The starting design was an antibody Fv directed at fatty acid-binding protein 12-like from Ptychodera flava. Every structure and outcome here was computed, not measured in an assay.

Target: MSNLVGKWKGDHSENMENFLKAIGVGDAAKKVAESDNVSVEISVSGDGTWTIDTVGGIVKKNKIIFKPGVPFEDVRPGSKTEKIVVTLEDDKLITKPVDNPDGASSVWQVVDGHAILAVTKGDVTAKRIFNKV

Starting design: VH: DVQLQESGPSLVKPSQTLSLTCSVTGDSIGQIGWSWIRKFPGNRLEYMGYVDYKGRKAYNPSLKSRISITRDTSKNQYYLDLNSVTTEDTATYYCANYGLAYWGQGTLVTVSA VL: DIVLTQSPATLSVTPGNSVSLSCRASQSVEDKLHWYQQKSHESPRLLIKYANKLDSGIPSRFSGSGSGTDFTLSINSVETEDFGMYFCQQDEEDIDTFGGGTKLEIK

Structure prediction before any mutation:
Amino acid sequence: MSNLVGKWKGDHSENMENFLKAIGVGDAAKKVAESDNVSVEISVSGDGTWTIDTVGGIVKKNKIIFKPGVPFEDVRPGSKTEKIVVTLEDDKLITKPVDNPDGASSVWQVVDGHAILAVTKGDVTAKRIFNKV
Amino acid sequence: DVQLQESGPSLVKPSQTLSLTCSVTGDSIGQIGWSWIRKFPGNRLEYMGYVDYKGRKAYNPSLKSRISITRDTSKNQYYLDLNSVTTEDTATYYCANYGLAYWGQGTLVTVSA
Amino acid sequence: DIVLTQSPATLSVTPGNSVSLSCRASQSVEDKLHWYQQKSHESPRLLIKYANKLDSGIPSRFSGSGSGTDFTLSINSVETEDFGMYFCQQDEEDIDTFGGGTKLEIK
């Protein structure tokens, strides 16, 4: 079973200001996104459907539901509606835009008992580090 | 700097619809959620509802049949419509971001015959 | 609905003294409790977020404490510009609620 499954609470972030600049968000979004008070629940149902349920940060509440490898439409911070796909490789959830190779990508993984969300736009990568609840 | 400014009528008659606009500068409204709050005479604050960055809405149940919050990201504005007002809807109306860190100046709306 | 009860309703203080304002939630809001100041003819101003985190630009004489259901805003050595209304607010649920406020006035 994936080590990502569970409840996670944000602890701190690295380089988030530069990433937010790279995706073009404004000052109100930056102030909210720089807050470490974010909670995430990652779960998988019996049919292989994943849910990532986020509370706090820019989104206040946001839930995405997907099957690995199956594209779906979403609206992400700093963006319009776009088609994305999430794949599962080596216990990592990798999110990439389908039709926009220059779009932001992300990786969820567990390192030393911490969940790490790495987000990348161009050559700028930021991380948010989470503790297990 | 993010700035918010409410605009709309200062006087509305009972049974009419109260319509307000929040104009946002210094930030794109498509990036985060935005709220409406009102302050009644006597200093009671009421959270009315929000529209989030995906355009999804949530409304205070006490207002749910009467309230609509919409947005126009091309104009960088979001809106409040409150139907069937009564004198009890007299209040100062504020727009704010969803985290309530940035507020407009507020606009007093009086509901009176 | 989560009800926030603030006490006292009015607090009279001589400048230079310290005060504490109480906010009690009807059910746990964890740390999702925030404090605002509103002076006459002004918009609310965020002071404390997440129970105890001072917002940028807020003087260090303000502090917050508590979790779950019981929260306190403290003002060490009240200054004349501190008089006005103080509100607590929770965002544990989709629809935020505010406390009824505490009026801080000169004794």
């Amino acid at each position: 079973m994936s080590n990502l499954v569970g409840k996670w609470k944000g602890d701190h972030s690295e380089n988030m200001e530069n990433f937010l600049k790279a995706i073009g968000v404004g000052d109100a979004a930056k102030k909210v996104a720089e807050s470490d008070n974010v909670s995430v629940e990652i779960s998988v149902s019996g049919d292989g459907t994943w849910t990532i349920d986020t509370v706090g940060g820019i989104v206040k509440k946001n839930k995405i539901i997907f099957k690995p490898g199956v594209p779906f439409e979403d609206v992400r911070p700093g963006s319009k509606t776009e088609k994305i796909v999430v794949t599962l490789e080596d216990d990592k959830l990798i999110t990439k835009p389908v039709d926009n190779p220059d779009g932001a990508s992300s990786v969820w993984q567990v390192v030393d008992g911490h969940a790490i969300l790495a987000v990348t736009k161009g050559d700028v990568t930021a991380k948010r580090i989470f503790n297990k609840v | 700097d993010v700035q918010l400014q409410e605009s709309g009528p200062s006087l509305v008659k009972p049974s009419q619809t109260l319509s307000l606009t929040c104009s946002v500068t210094g930030d794109s409204i498509g990036q985060i959620g935005w709220s409406w709050i009102r302050k009644f005479p006597g200093n009671r604050l009421e959270y009315m509802g929000y529209v989030d960055y995906k355009g999804r809405k949530a409304y205070n149940p006490s207002l749910k049949s009467r309230i609509s919050i919409t947005r126009d990201t091309s104009k960088n504005q979001y809106y409040l419509d409150l139907n069937s007002v009564t004198t009890e809807d007299t209040a100062t109306y504020y727009c704010a971001n969803y985290g309530l860190a940035y507020w407009g100046q507020g606009t007093l709306v009086t509901v009176s015959a | 609905d989560i009800v926030l009860t603030q006490s006292p309703a009015t607090l009279s203080v001589t400048p230079g003294n310290s005060v504490s304002l109480s906010c009690r939630a009807s059910q746990s809001v964890e740390d999702k409790l925030h404090w605002y100041q509103q002076k006459s003819h002004e918009s609310p101003r965020l002071l404390i977020k997440y129970a105890n985190k001072l917002d940028s630009g807020i003087p260090s004489r303000f502090s917050g404490s508590g979790s779950g259901t019981d929260f306190t805003l403290s003002i060490n050595s009240v200054e004349t510009e501190d008089f006005g209304m103080y509100f607590c607010q929770q965002d544990e649920e989709d629809i935020d609620t505010f406390g009824g406020g505490t009026k801080l006035e000169i004794k």

Numbering is sequential along each chain. Binder residues are marked HC (heavy chain) or LC (light chain), and unmarked residues are the target's.

CDR-H1 lay against G24 to A29, where a loop enters a helix, while CDR-H2 reached V59, N62 and D74 to P77. HC Y98 and HC Y102 rested on K60 and K31, respectively. LC D55, LC D94 and LC D96 formed salt bridges with K31, K61 and K60, in that order.

## Mutant 1

HC Y102Q with LC D31Y rendered the binder far less potent in the prediction. The HC Y102 ring had packed on A28 and K31, and LC D31 had hydrogen-bonded to N37. The mutant could not be placed reliably, leaving unclear whether the lost ring or the bulk introduced beside N37 mattered more.

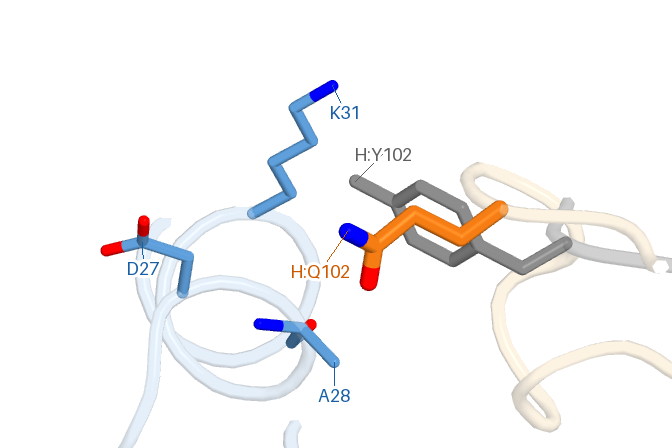
HC Y102Q beside target D27, A28 and K31, with the old side chain gray, the new one orange and the target blue. Each close-up shows one of several predicted models, with close polar atoms joined by dashes; some don't hold up in repeat predictions, and the text doesn't count them.

## Mutant 2

With HC Y50F and HC Y53N, the predicted grip was about as tight as before. HC F50 no longer held against K60. HC N53 kept V59 but gave up packing on V75, R76 and P77 and a hydrogen bond to the V75 backbone. The contacts did not explain why these losses cost so little.

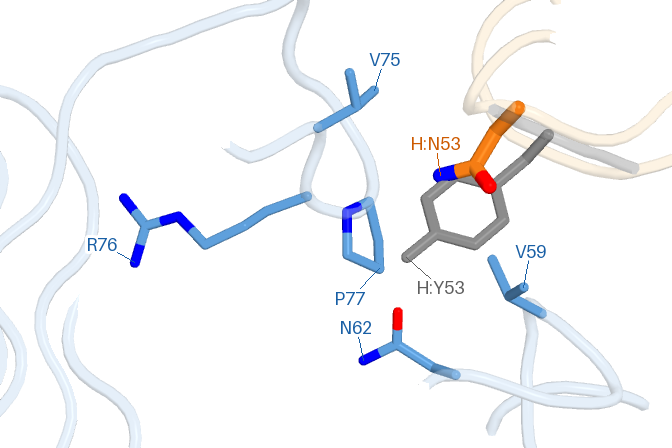
HC Y53N near target V59, V75, R76 and P77.

## Mutant 3

Modelling placed HC Y50K with LC D31L below the working design. A ring packed on K60 became a positive charge next to it, probably a repulsive pairing. Leucine could not keep the hydrogen bond from LC D31 and only grazed N37. Either mutation could have been responsible.

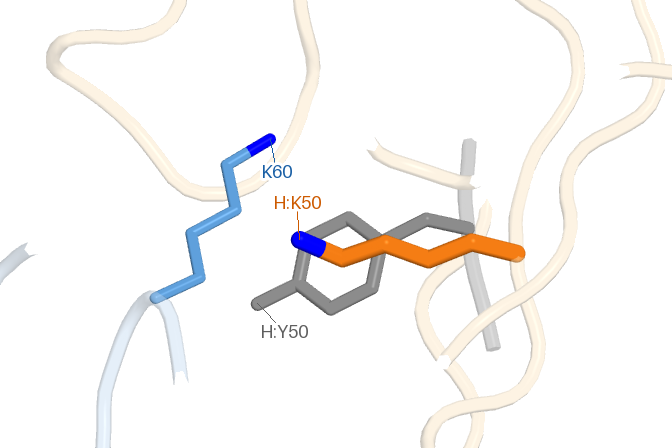
HC Y50K beside target K60.

## Mutant 4

With HC D27R and HC I32L, the computed bond with the target was far weaker, and no dependable pose emerged. HC D27 had hydrogen-bonded to the backbone of A28 and A29, and HC I32 had packed on both and on I58. Aspartate suits the exposed amides at the start of a helix, so arginine may have fitted poorly, though it was not tested alone.

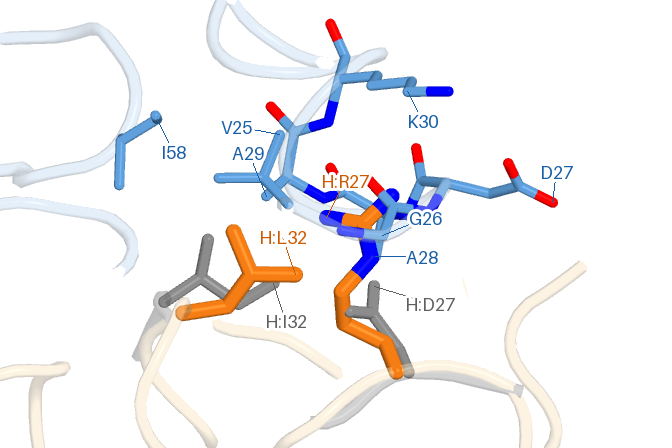
HC D27R and HC I32L, overlaid on the working design's pose, near target G26, A28, A29 and I58.

## Mutant 5

HC Y53F with LC D94Q made for an essentially unchanged binder in the model. Phenylalanine retained the packing on V59 and V75 to P77 without the hydrogen bond to V75. LC Q94 only brushed K61, ending that salt bridge, while the HC Y98 backbone gained a hydrogen bond to K60. Neither lost interaction seemed essential.

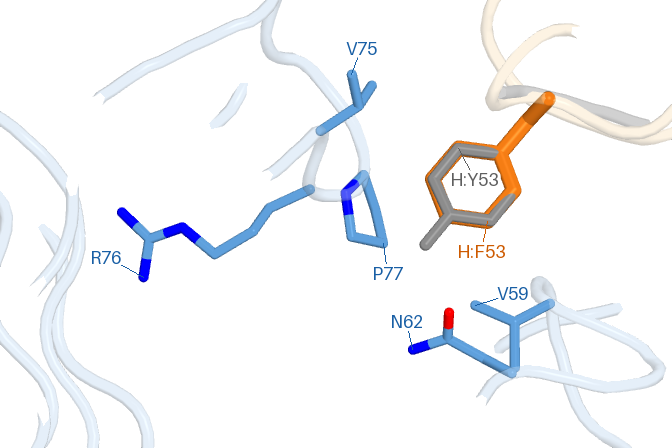
HC Y53F near target V59, V75, R76 and P77.

## Mutant 6

HC G26M lowered the predicted potency. Neither residue touched the target consistently, so contacts offered no explanation. Glycine may have allowed a CDR-H1 backbone shape less accessible to methionine.

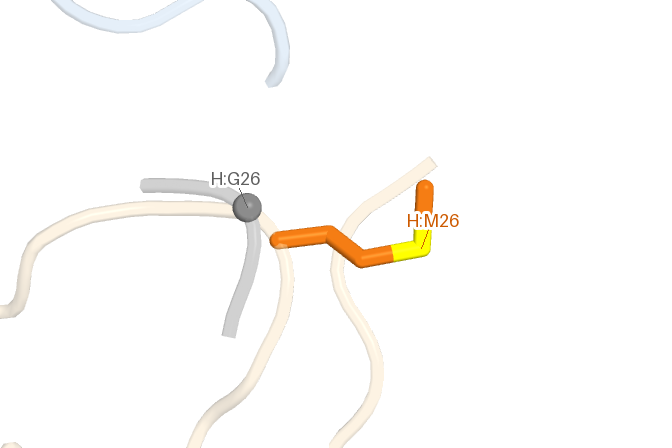
HC G26M, with no target residue near enough to be drawn.

## Mutant 7

The modelled grip with HC I32E and HC Y102F was neither appreciably tighter nor looser. HC E32 lost I58 but still packed on A28 and A29, adding a hydrogen bond to the A29 backbone that may have compensated. HC F102 preserved the packing on A28 and K31, suggesting that the hydroxyl was dispensable.

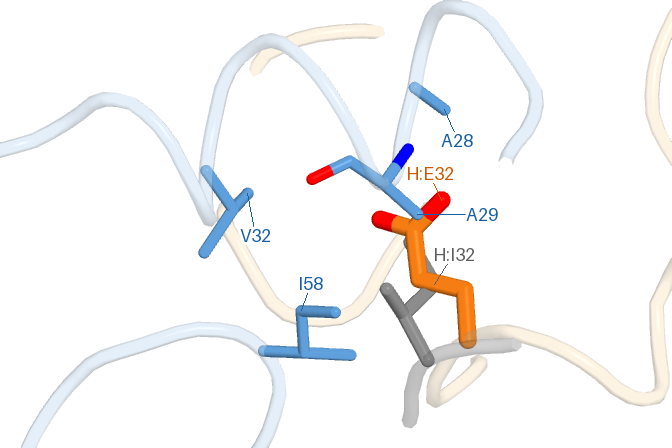
HC I32E near target A28, A29, V32 and I58.

## Mutant 8

Computation placed HC K54R with HC A101D above the working design. HC R54 kept the hydrogen bond to N62 and the packing on V75, although the salt bridge to D74 was absent in this model. HC D101 packed on K31, which alanine had scarcely reached, plausibly with favorable electrostatics. The HC G30 backbone also gained hydrogen bonds to G78 and S79. The two contributions could not be separated, and both mutations were carried forward.

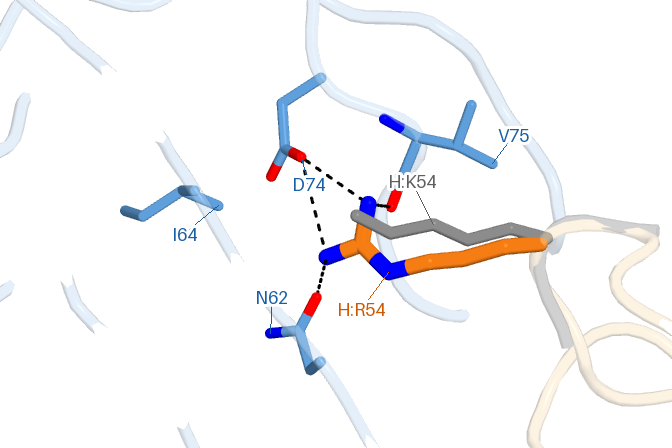
HC K54R near target N62, D74 and V75.

## Mutant 9

With HC Q31R, the predicted bond was far weaker than in the working design. Glutamine had packed on V25, whereas the mutant had no trustworthy pose. A long, charged side chain probably suited this largely nonpolar patch badly.

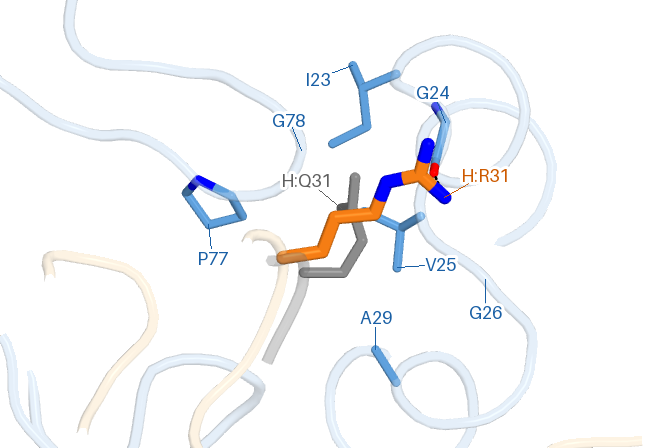
HC Q31R near target I23, G24, V25, P77 and G78.

## Mutant 10

HC D101T was expected to make a far worse binder. Aspartate had packed on K31, and with threonine the complex could not be modelled confidently. Lost charge alone seemed an insufficient reason, since alanine had supported a pose earlier. Threonine's branching close to the backbone may also have disturbed CDR-H3.

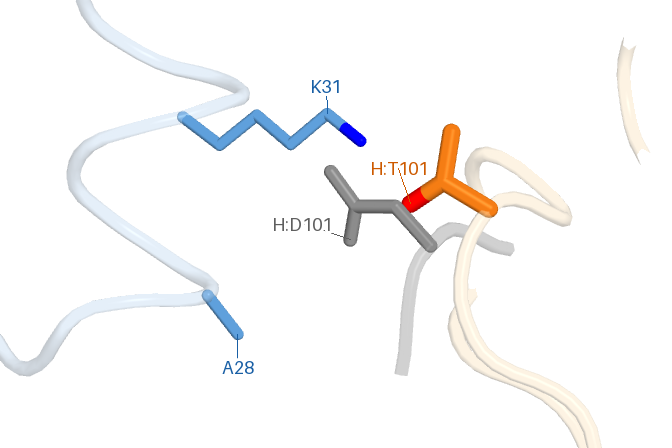
HC D101T near target A28 and K31.

## Mutant 11

HC D27Q with LC D94P left the binder less potent in the model. HC Q27 kept a hydrogen bond to the G26 backbone but lost the one to A28. Proline, which has no amide hydrogen, removed the backbone hydrogen bond between LC D94 and K60. HC G30 also lost backbone pairing with G78 and S79. New contacts from HC Q31 and HC G99 apparently did not compensate.

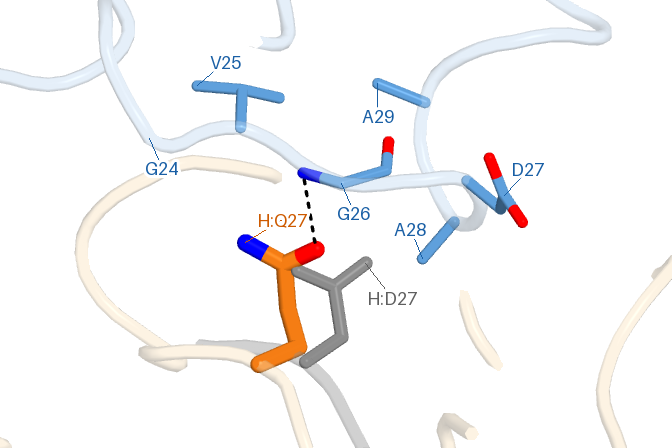
HC D27Q near target G26, D27, A28 and A29.

## Mutant 12

With HC Q31Y, the predicted grip was tighter than before. Glutamine had packed only on V25, whereas tyrosine also reached P77 and G78, and HC I32 gained contact with V32. A flat ring spanning two target loops probably outweighed the packing that HC D27 and HC W34 lost on A28. This mutant became the working design.

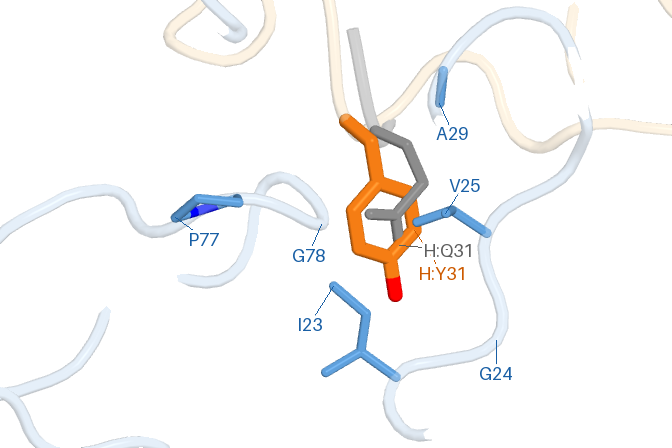
HC Q31Y among target I23, G24, V25, P77 and G78.

## Mutant 13

Modelling ranked HC I32F with HC Y98E above the working design. HC F32 kept A28 and I58 and exchanged A29 and V32 for V25. HC E98 gave up the tyrosine's contacts with V32, G57 and I58, but still packed on V59 and K60 and hydrogen-bonded to the K60 backbone. HC D1, HC G26 and HC D27 gained hydrogen bonds to target D27. An aromatic ring among nonpolar residues and an acid near lysine could each have helped, and both were kept.

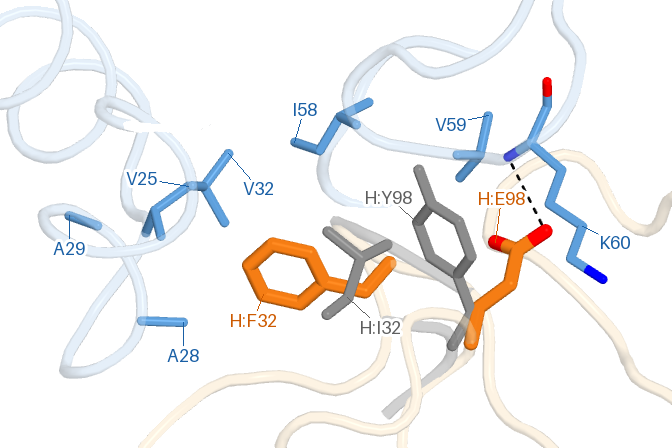
HC Y98E and HC I32F near target V25, A28, I58, V59 and K60.

## Mutant 14

With LC Y50N and LC D91G, the computed bond was about as strong as in the working design. LC N50 still packed on N37 and added a hydrogen bond to it. Glycine removed only the marginal contact of LC D91 with K60. These small changes offered no evident advantage, and neither was retained.

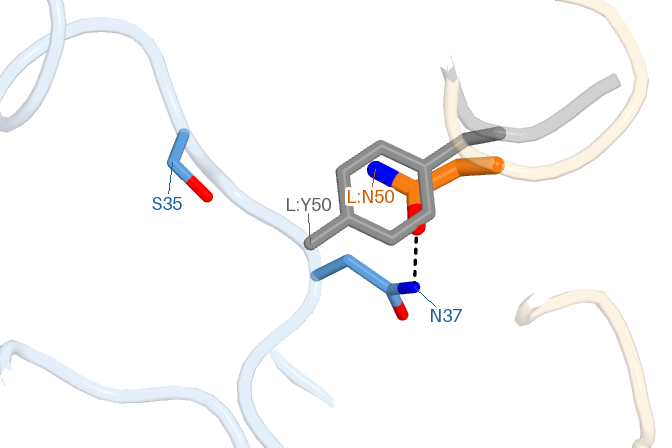
LC Y50N near target S35 and N37.

## Mutant 15

HC G30T with HC Y31W made for a worse predicted binder. HC T30 added packing on G78 and S79 but lost a backbone-to-backbone hydrogen bond with S79. HC W31 reached A29 but lost the packing and backbone hydrogen bond that tyrosine by then made with I23. HC D1, HC V2 and HC G26 also lost contact with target D27. Extra bulk at either position may have shifted the loop.

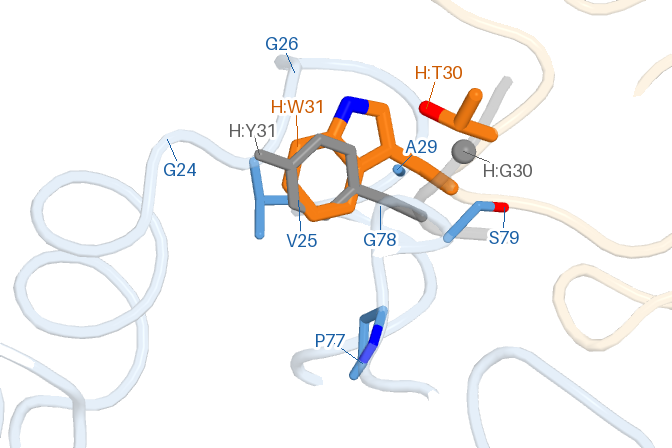
HC Y31W and HC G30T near target G24, V25, P77, G78 and S79.

## The final design

Mutant 13 was the best overall, combining HC Q31Y, I32F, K54R, Y98E and A101D with an unchanged LC. It was predicted to bind far better than the start, with a confidently modelled interface in which HC R54 also formed a salt bridge with D74.

Final design: VH: DVQLQESGPSLVKPSQTLSLTCSVTGDSIGYFGWSWIRKFPGNRLEYMGYVDYRGRKAYNPSLKSRISITRDTSKNQYYLDLNSVTTEDTATYYCANEGLDYWGQGTLVTVSA VL: DIVLTQSPATLSVTPGNSVSLSCRASQSVEDKLHWYQQKSHESPRLLIKYANKLDSGIPSRFSGSGSGTDFTLSINSVETEDFGMYFCQQDEEDIDTFGGGTKLEIK

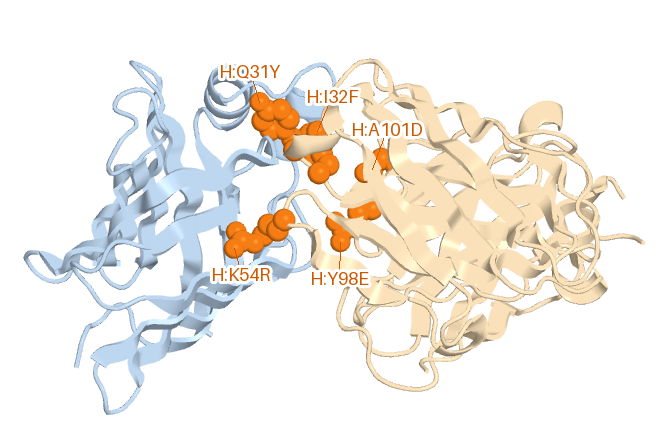
The final complex, with the target pale blue, the binder pale orange and side chains that differ from the start as orange spheres.

The predictions favored a closely fitted CDR-H1. It had aspartate at HC 27 against the backbone at the start of the helix, glycine at HC 26 and HC 30, tyrosine at HC 31 between the I23 to V25 and P77 to G78 segments, and phenylalanine at HC 32 on V25, A28 and I58. Beyond that loop, they favored arginine at HC 54 near N62 and D74, acids at HC 98 and HC 101 facing K60 and K31, and an aromatic ring at HC 102. Several of these preferences rested on paired mutations. HC 53 and LC 50 were more permissive.

The clearest changes to avoid were HC G26M, HC Q31R and HC D101T, each predicted to weaken binding alone. Paired mutants also argued against lysine beside K60, proline at LC 94, added bulk at HC 30 and HC 31 together, and replacing the aspartate at HC 27 or LC 31.